# Mutating a nanobody against an IS110-like transposase domain

A phenylalanine on a helix is the landmark of this site, with charged residues along the same helix and a strand nearby. It belongs to the target, a transposase IS110-like N-terminal domain-containing protein from Bacillales. The binder is a 114-residue nanobody.

Target sequence: MKLFVGIDVSSKDLNVCIMNHEGDTLQSFTATNSPDGAGFIRDRVLHFSDQYGVKEIQIGMESTSVYSSSGHVFS

Starting binder: QVQLVESGGGLVQAGGSLRLSCAASGSISSSYDMGWYRQAPGKQRELVAAISSSGGTAYADSVKGRFTLSRDNAKNTVYLQMNSLKPEDTAVYYCNVYSNDDYWGQGTQVTVSS

Predicted structure:
Amino acid sequence: MKLFVGIDVSSKDLNVCIMNHEGDTLQSFTATNSPDGAGFIRDRVLHFSDQYGVKEIQIGMESTSVYSSSGHVFS
Amino acid sequence: QVQLVESGGGLVQAGGSLRLSCAASGSISSSYDMGWYRQAPGKQRELVAAISSSGGTAYADSVKGRFTLSRDNAKNTVYLQMNSLKPEDTAVYYCNVYSNDDYWGQGTQVTVSS
């Protein structure tokens, strides 16, 4: 199973959607655009990975501002 | 070792409000996140809200604008104020502390009747 994580980055917010390969949304949430927000995304994706026995995670990011300071997720 | 004590769940009519509390105690690092997840029957456990020690927040889009998470660092306690409750909010709500490890509460039932 694959998870797809879409992240829409703005100056204040990270808008996150976690989906399966069929495009069904498993969860959506909004986090502060900060290192704290990036940590929340990583932790939530890891929790879904454990629940679904996920072997592969694809992450897509899109910036809508001049700042993408907290767009680094998952190393 | 971290111990979590949850309270504030119950039965409420749609449109009503509840306030959940979770107090953490034990050997807690200086930097940790606290928050709430929920799980309805037949569904996956999902994030409801989380807050970092520095005040950064995350909210599920389904609760944004209706739920407010606040944190009292002196008491190691988070409060989830739940307003405008809907039957879809019915679930077991779990307190979570994330640091080097995950810690989970026993869960508290929230039931919203129409």

All structures and binding changes here are computational predictions, not laboratory observations. Numbering is sequential along each chain, with no antibody scheme, and residues are the binder's unless marked as the target's.

Initially, Asp33, Ala50 and Ala58 surround that phenylalanine, target Phe40. Thr57, Tyr59 and Asp61 pair backbone to backbone with target Thr32, Thr30 and Ser28. Each trial modifies the baseline, meaning the best design so far, which stays in place unless a variant improves on it.

## Trial 1: Thr57→Tyr

Q: Thr57, in CDR2, shares a backbone hydrogen bond with target Thr32. How does tyrosine compare?

A: It probably outperforms the start and becomes the baseline. Tyr57 keeps the bond and also rests against Thr32, so the ring plausibly adds buried surface to the strand pairing.

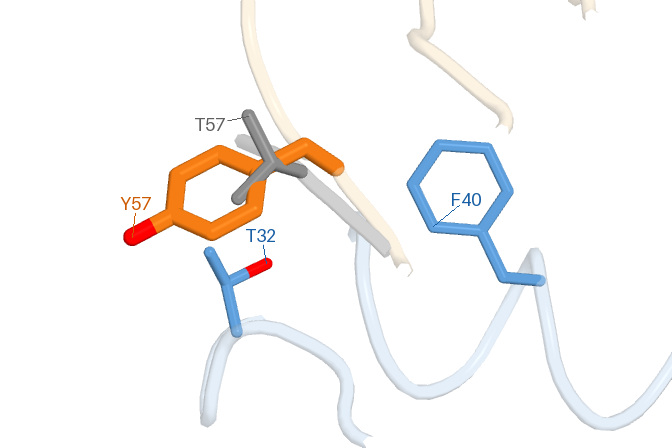
Thr57→Tyr near target Thr32 and Phe40, with the old side chain gray, the new one orange and target residues blue. Dashes in these pictures mark polar contacts in a single prediction; the description keeps to bonds found in a majority of the models.

## Trial 2: Tyr57→Arg

Q: Tyr57 both bonds to and leans on target Thr32. Is an arginine variant likely to gain or lose affinity?

A: It is predicted to lose a great deal. No reliable bound arrangement emerges, so contacts cannot explain why. A flexible, charged chain may be a poor substitute for a flat ring.

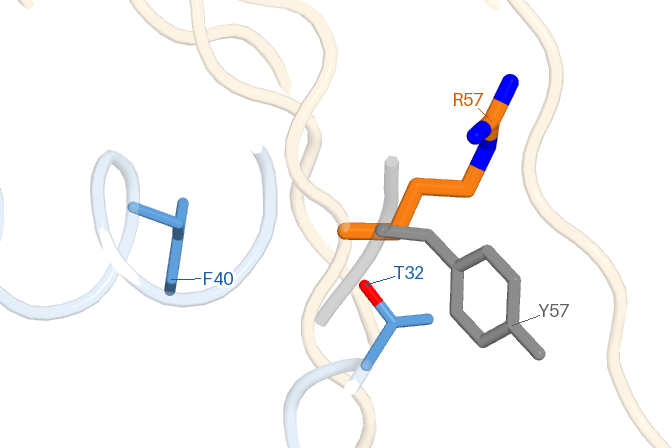
Tyr57→Arg with target Thr32 and Phe40.

## Trial 3: Tyr57→Phe

Q: How does removing just the hydroxyl from Tyr57, beside target Thr32, rate as a modification?

A: Harmful, most likely. Phe57 retains the pairing and packing and adds a backbone hydrogen bond to Thr32. Elsewhere, Tyr37 gains a bond to target His47 while Gly56 loses one to target Asp36. The hydroxyl has no evident partner, so its benefit may be indirect.

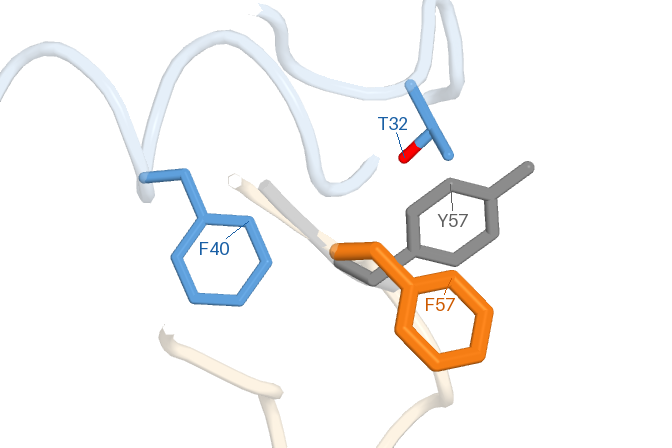
Tyr57→Phe beside target Thr32 and Phe40.

## Trial 4: Ser54→Leu and Ser99→Gly

Q: Ser54 in CDR2 hydrogen-bonds to target Asp36, while Ser99 in CDR3 has no steady partner. Do leucine and glycine help, hurt or do neither?

A: They are predicted to help, and both join the baseline. Leu54 only grazes Asp36, and Gly99 only grazes target Asp43. These contacts do not explain the gain, and neither mutation can be credited alone.

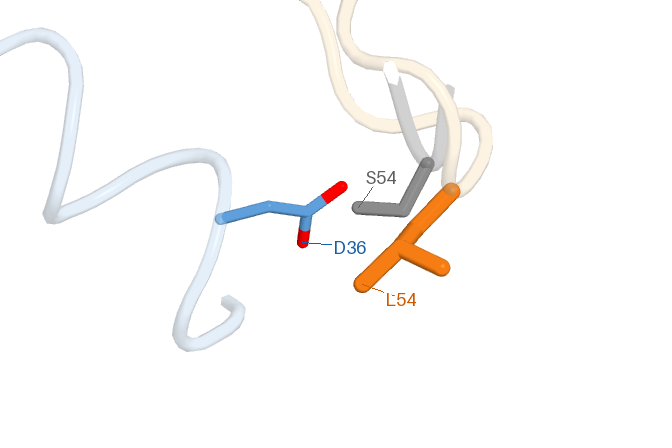
Ser54→Leu beside target Asp36.

## Trial 5: Ile51→Phe

Q: Ile51 in CDR2 just brushes target Phe40. How does phenylalanine here compare with the baseline?

A: It probably underperforms by a wide margin. Phe51 still hardly reaches Phe40. Although Asp33 gains a salt bridge to target Arg44, the Ser52 packing and Gly56 bond at target Asp36 disappear. The ring may distort the loop.

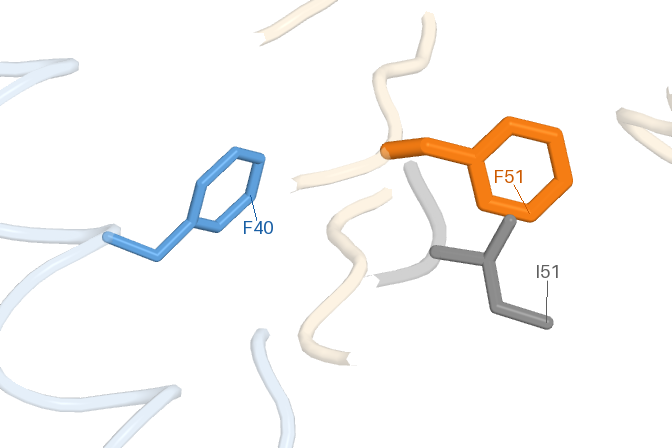
Ile51→Phe with target Phe40.

## Trial 6: Ser52→Gly

Q: Ser52 in CDR2 sits against target Asp36 and hydrogen-bonds to it. Is affinity likely to rise or fall with glycine?

A: Likely neither; predicted affinity holds, and Ser52 stays. Gly52 makes only glancing contact with target Asp36 and Phe40, but Leu54 now meets Asp36 through packing and a backbone hydrogen bond, which may compensate.

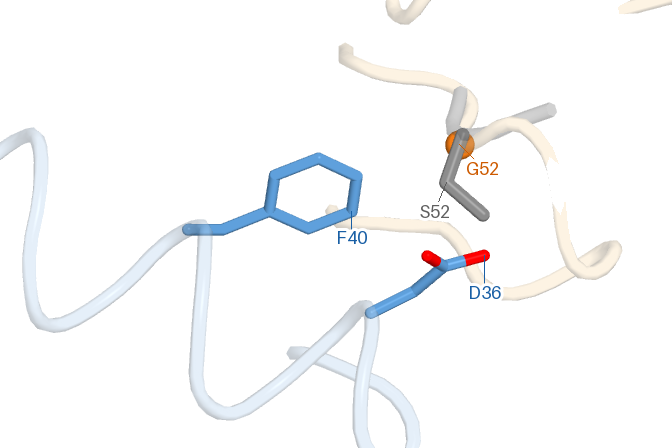
Ser52→Gly near target Asp36 and Phe40.

## Trial 7: Gly56→Asp

Q: The backbone of Gly56, in CDR2, hydrogen-bonds to target Asp36. How does aspartate rate here?

A: Neutral, most likely, so Gly56 stays. Asp56 touches target Thr32 and Asp36 and hydrogen-bonds to target Ser34. Those gains may be offset by repulsion from Asp36 and the loss of Tyr57's packing against Thr32.

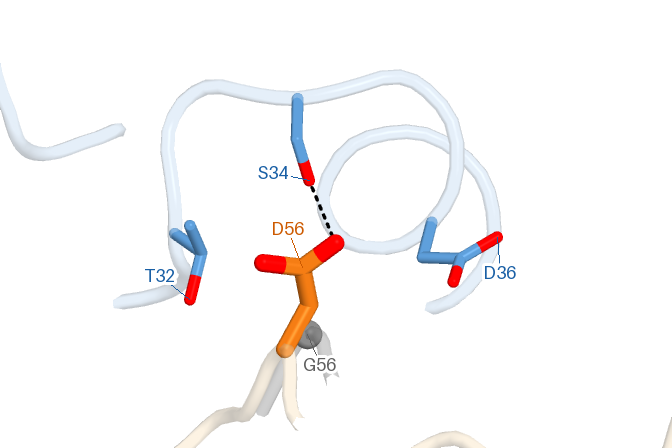
Gly56→Asp among target Thr32, Ser34 and Asp36.

## Trial 8: Ile51→Glu and Ser52→Ile

Q: Ile51 skims target Phe40, and Ser52 bonds to target Asp36. Do glutamate and isoleucine help, hurt or do neither?

A: They are predicted to hurt badly. Glu51 finds no lasting partner. Ile52 presses against Asp36 and Phe40 without serine's hydrogen bond, and Gly56 loses its bond too. Either charge at a usually inward-facing position or bulk at 52 could unsettle the loop.

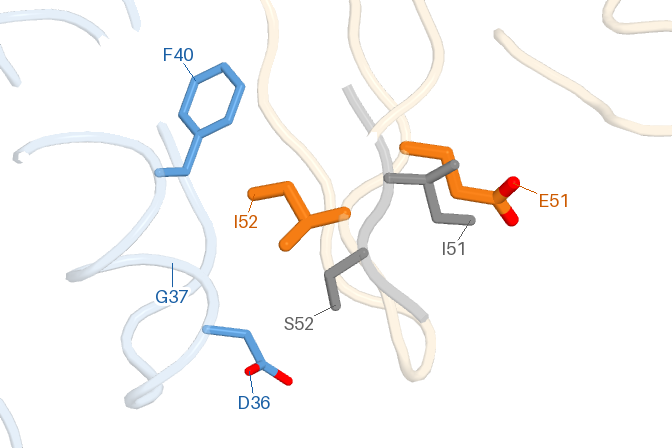
Ser52→Ile and Ile51→Glu with target Asp36, Gly37 and Phe40.

## Trial 9: Gly56→Ala

Q: Gly56 reaches target Asp36 through its backbone. How does the binder fare with a methyl group added?

A: It probably underperforms the baseline. Ala56 touches target Phe40, but its backbone bond is gone and Ser52 also lets go of Asp36. The turn may prefer glycine's flexibility, and alanine lacks the polar group that perhaps compensates in aspartate.

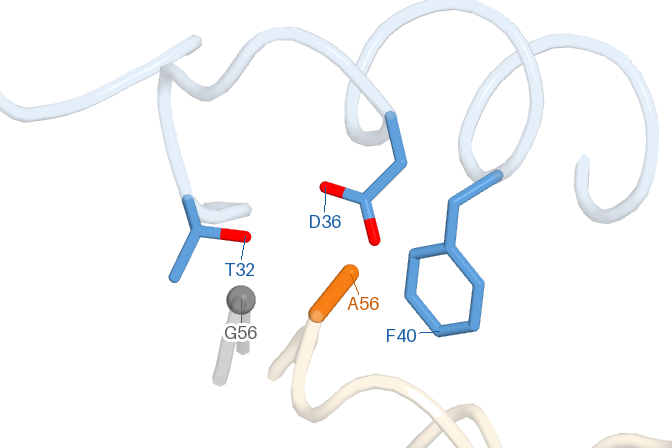
Gly56→Ala near target Thr32, Asp36 and Phe40.

## Trial 10: Gly56→Tyr

Q: Tyrosine replaces the same glycine, whose backbone bonds to target Asp36. Is the variant likely to gain or lose affinity?

A: A large loss is predicted. Tyr56 spreads across target Thr32, Asp36, Gly37 and Phe40, yet neither it nor Ser52 hydrogen-bonds to Asp36. Accommodating the ring seems to cost more than its packing returns.

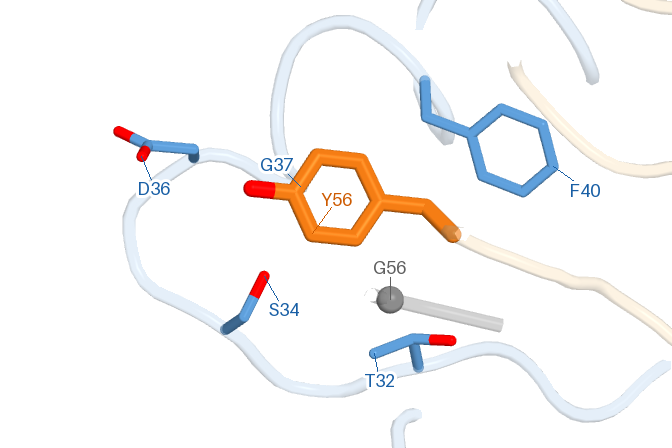
Gly56→Tyr with target Thr32, Ser34, Asp36, Gly37 and Phe40.

## Trial 11: Ala58→Ser

Q: Ala58 in CDR2 nestles against target Ala31 and Phe40. How does serine rate as a replacement?

A: Very harmful, most likely. The binder can no longer be placed with confidence, so its contacts are unknown. One plausible cause is that a hydroxyl entering this nonpolar spot sheds water without finding a new partner.

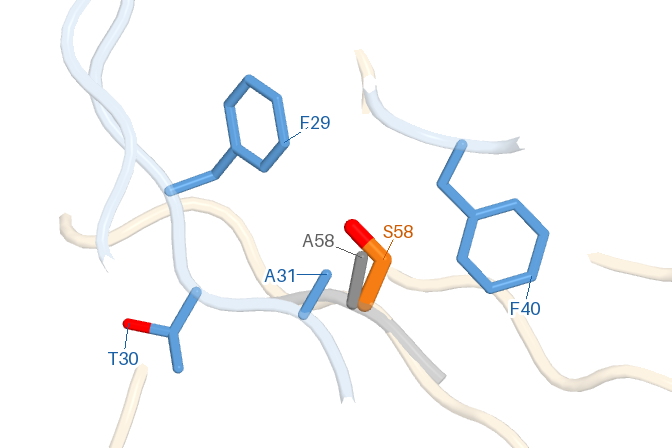
Ala58→Ser with target Phe29, Thr30, Ala31 and Phe40.

## Trial 12: Tyr59→Gln

Q: Tyr59 in CDR2 pairs with the backbone of target Thr30. Does glutamine help, hurt or do neither?

A: It is predicted to hurt. Gln59 preserves the pairing, but Lys64 no longer rests on Thr30, and new packing elsewhere apparently fails to compensate. The tyrosine may help hold its neighbors in position.

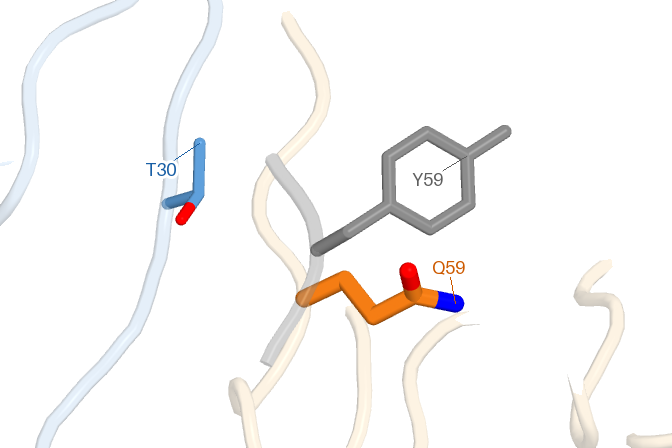
Tyr59→Gln beside target Thr30.

## Trial 13: Gly99→Glu

Q: Gly99 in CDR3 lies just within reach of target Asp43. How does glutamate compare with the baseline?

A: It probably falls far short. Glu99 makes no persistent target contact, leaving little direct evidence of the cause. Repulsion from Asp43 and reduced loop flexibility are both candidates.

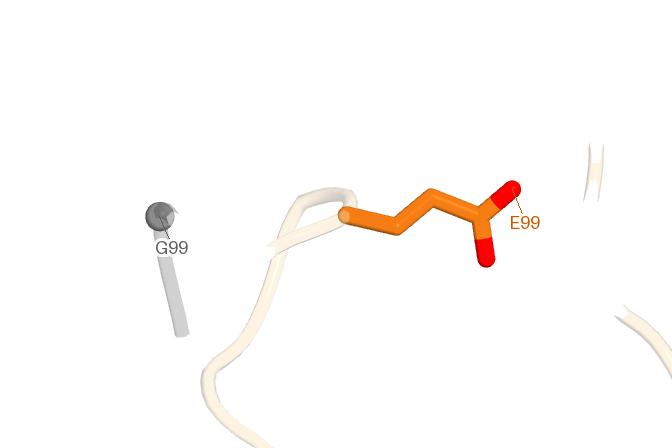
Gly99→Glu, with the old binder laid onto the new pose and no target residue close enough to draw.

## Trial 14: Ser52→His and Leu54→Arg

Q: Ser52 bonds to target Asp36, which Leu54 lightly touches. Is affinity likely to rise or fall with histidine and arginine?

A: It is predicted to fall steeply. His52 leans on target Phe40, Arg54 meets Asp36 without forming a salt bridge, and Gly56 loses its bond. Bulk at 52 may displace the loop, though the two effects cannot be separated.

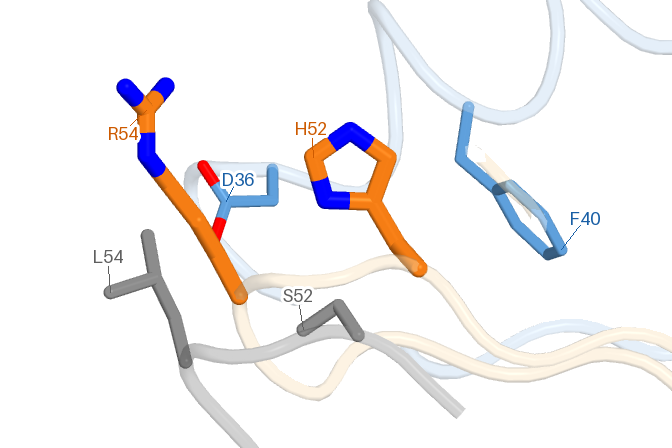
Ser52→His and Leu54→Arg near target Asp36 and Phe40.

## Trial 15: Tyr98→Ile

Q: Tyr98 in CDR3 lies against target Phe40 and Asp43 and hydrogen-bonds to target Arg42. How does isoleucine rate?

A: Beneficial, most likely, and it enters the baseline. Ile98 keeps the packing but gives up the Arg42 bond, while Gly99 gains a backbone hydrogen bond to Asp43. The smaller hydrophobic side chain may let CDR3 settle closer to the helix.

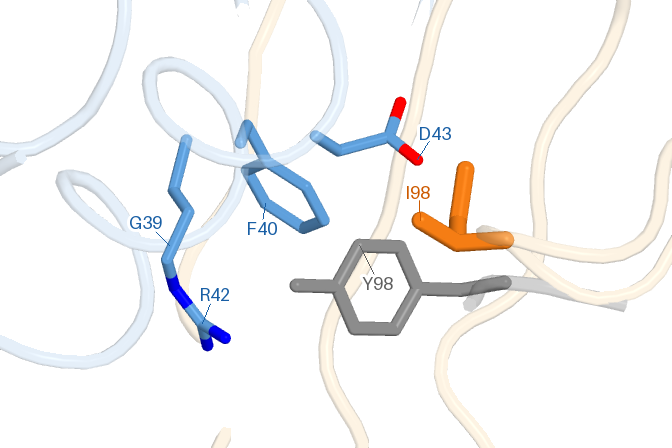
Tyr98→Ile with target Gly39, Phe40, Arg42 and Asp43.

## Trial 16: Leu54→Asp and Gly56→Tyr

Q: Leu54 brushes target Asp36, and Gly56 bonds to it. Do aspartate and tyrosine help, hurt or do neither?

A: They are predicted to hurt severely, and no dependable complex emerges. Tyr56 alone is very damaging in trial 10 and could account for this. A negative charge near Asp36 may add to the cost.

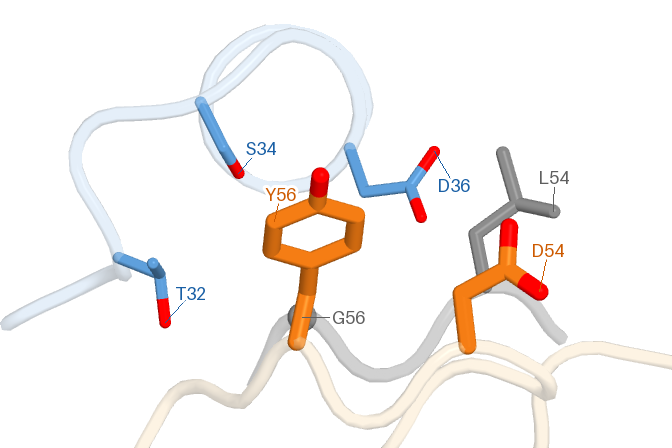
Gly56→Tyr and Leu54→Asp with target Thr32, Ser34 and Asp36.

## Trial 17: Tyr59→Phe and Ile98→Thr

Q: Tyr59 pairs with target Thr30, and Ile98 contacts target Phe40 and Asp43. How do phenylalanine and threonine compare?

A: Together they probably underperform the baseline. Phe59 keeps the pairing, but Lys64 leaves Thr30, as it does with Gln59. Thr98 has no stable contact, and Gly99 loses its bond to Asp43. Either mutation could be responsible.

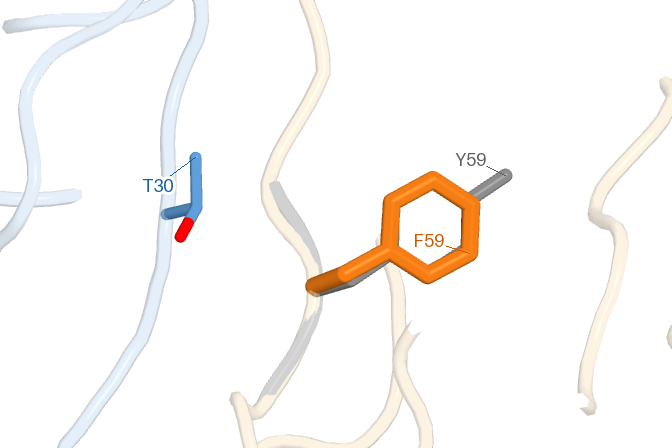
Tyr59→Phe beside target Thr30.

## Trial 18: Ser52→Gly

Q: With Ile98 in place, Ser52 bonds to target Asp36 and touches both it and target Phe40. Is glycine likely to raise or lower affinity in this setting?

A: Likely neither; computed affinity is about the same, and Ser52 stays. Gly52 scarcely reaches either residue, and Ile98 loses its packing against Phe40. Leu54 again picks up packing and a backbone bond with Asp36, suggesting an alternative grip.

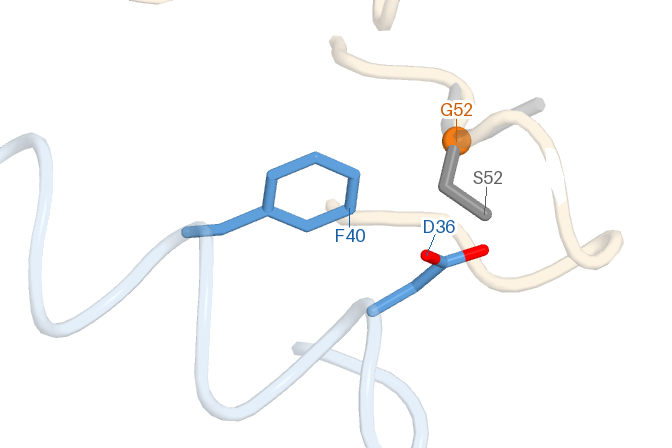
Ser52→Gly with target Asp36 and Phe40.

## Trial 19: Leu54→Asp and Tyr57→Thr

Q: Leu54 grazes target Asp36, while Tyr57 bonds to and covers target Thr32. How do aspartate and threonine rate together?

A: Very harmful, most likely. Asp54 puts like charge near Asp36, Thr57 keeps only the backbone pairing, and Gly56 loses its bond. Repulsion and lost ring packing may both contribute.

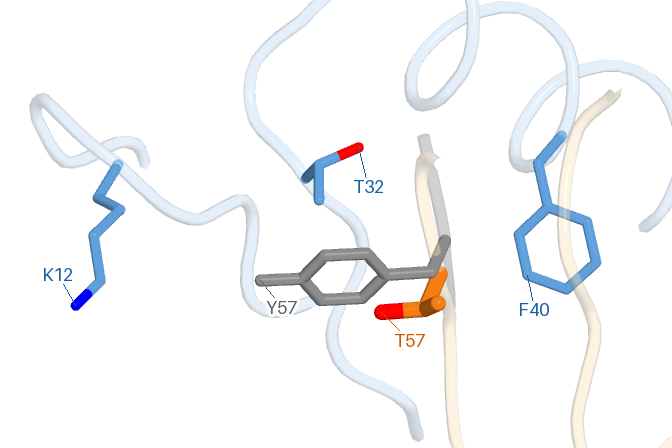
Tyr57→Thr with target Lys12, Thr32 and Phe40.

## The resulting design

The best design comes from trial 15 and carries Ser54→Leu, Thr57→Tyr, Tyr98→Ile and Ser99→Gly. It is predicted to bind far better than the start, and its interface is modelled with confidence.

Final binder: QVQLVESGGGLVQAGGSLRLSCAASGSISSSYDMGWYRQAPGKQRELVAAISSLGGYAYADSVKGRFTLSRDNAKNTVYLQMNSLKPEDTAVYYCNVIGNDDYWGQGTQVTVSS

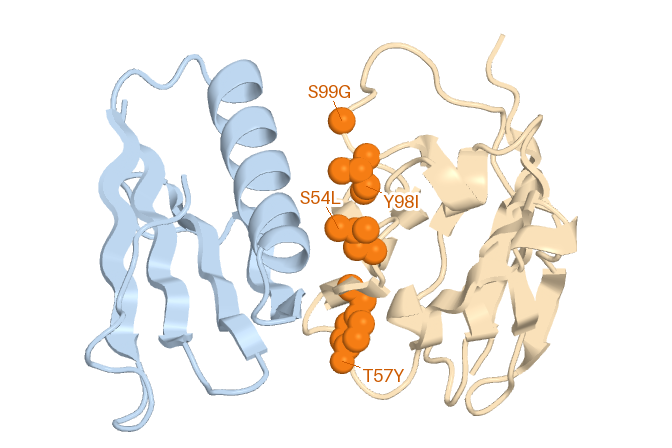
The whole final complex, with the target pale blue, the binder pale orange and side chains that differ from the start as orange spheres.

## What this target wants from a binder

The predictions favor a binder that pairs with the target's strand through the backbones of positions 57, 59 and 61. Side chains still matter there. Tyrosine does best at 57, and both variants lacking tyrosine at 59 fare worse, though one also changes 98. Framework residues extend the interface: Asp61 hydrogen-bonds to target Ser28 and Thr30, Leu47 meets target Gln27 and Arg44, and Gln44 bonds to target Gln51 and Tyr52.

Around target Phe40, the predictions favor compact nonpolar side chains, with alanine at 58 and isoleucine at 98, alongside the untested Ala50. Ile51 is best kept despite its slight contact. Glycine at 99 offers a backbone bond to target Asp43.

Near target Asp36, they favor small residues: serine or glycine at 52, and glycine at 56, where aspartate is tolerated. Leucine at 54 is supported only as part of a pair with Gly99.

The changes to avoid, by these predictions, are rings at 51 or 56, alanine at 56, arginine at 57, a hydroxyl at 58 and glutamate at 99. Bulk at 52 and charge at 51 or 54 also look unfavorable, though they appear only in double mutants. Added side-chain contact tends to bring no predicted gain when it costs CDR2 its hydrogen bonds to target Asp36.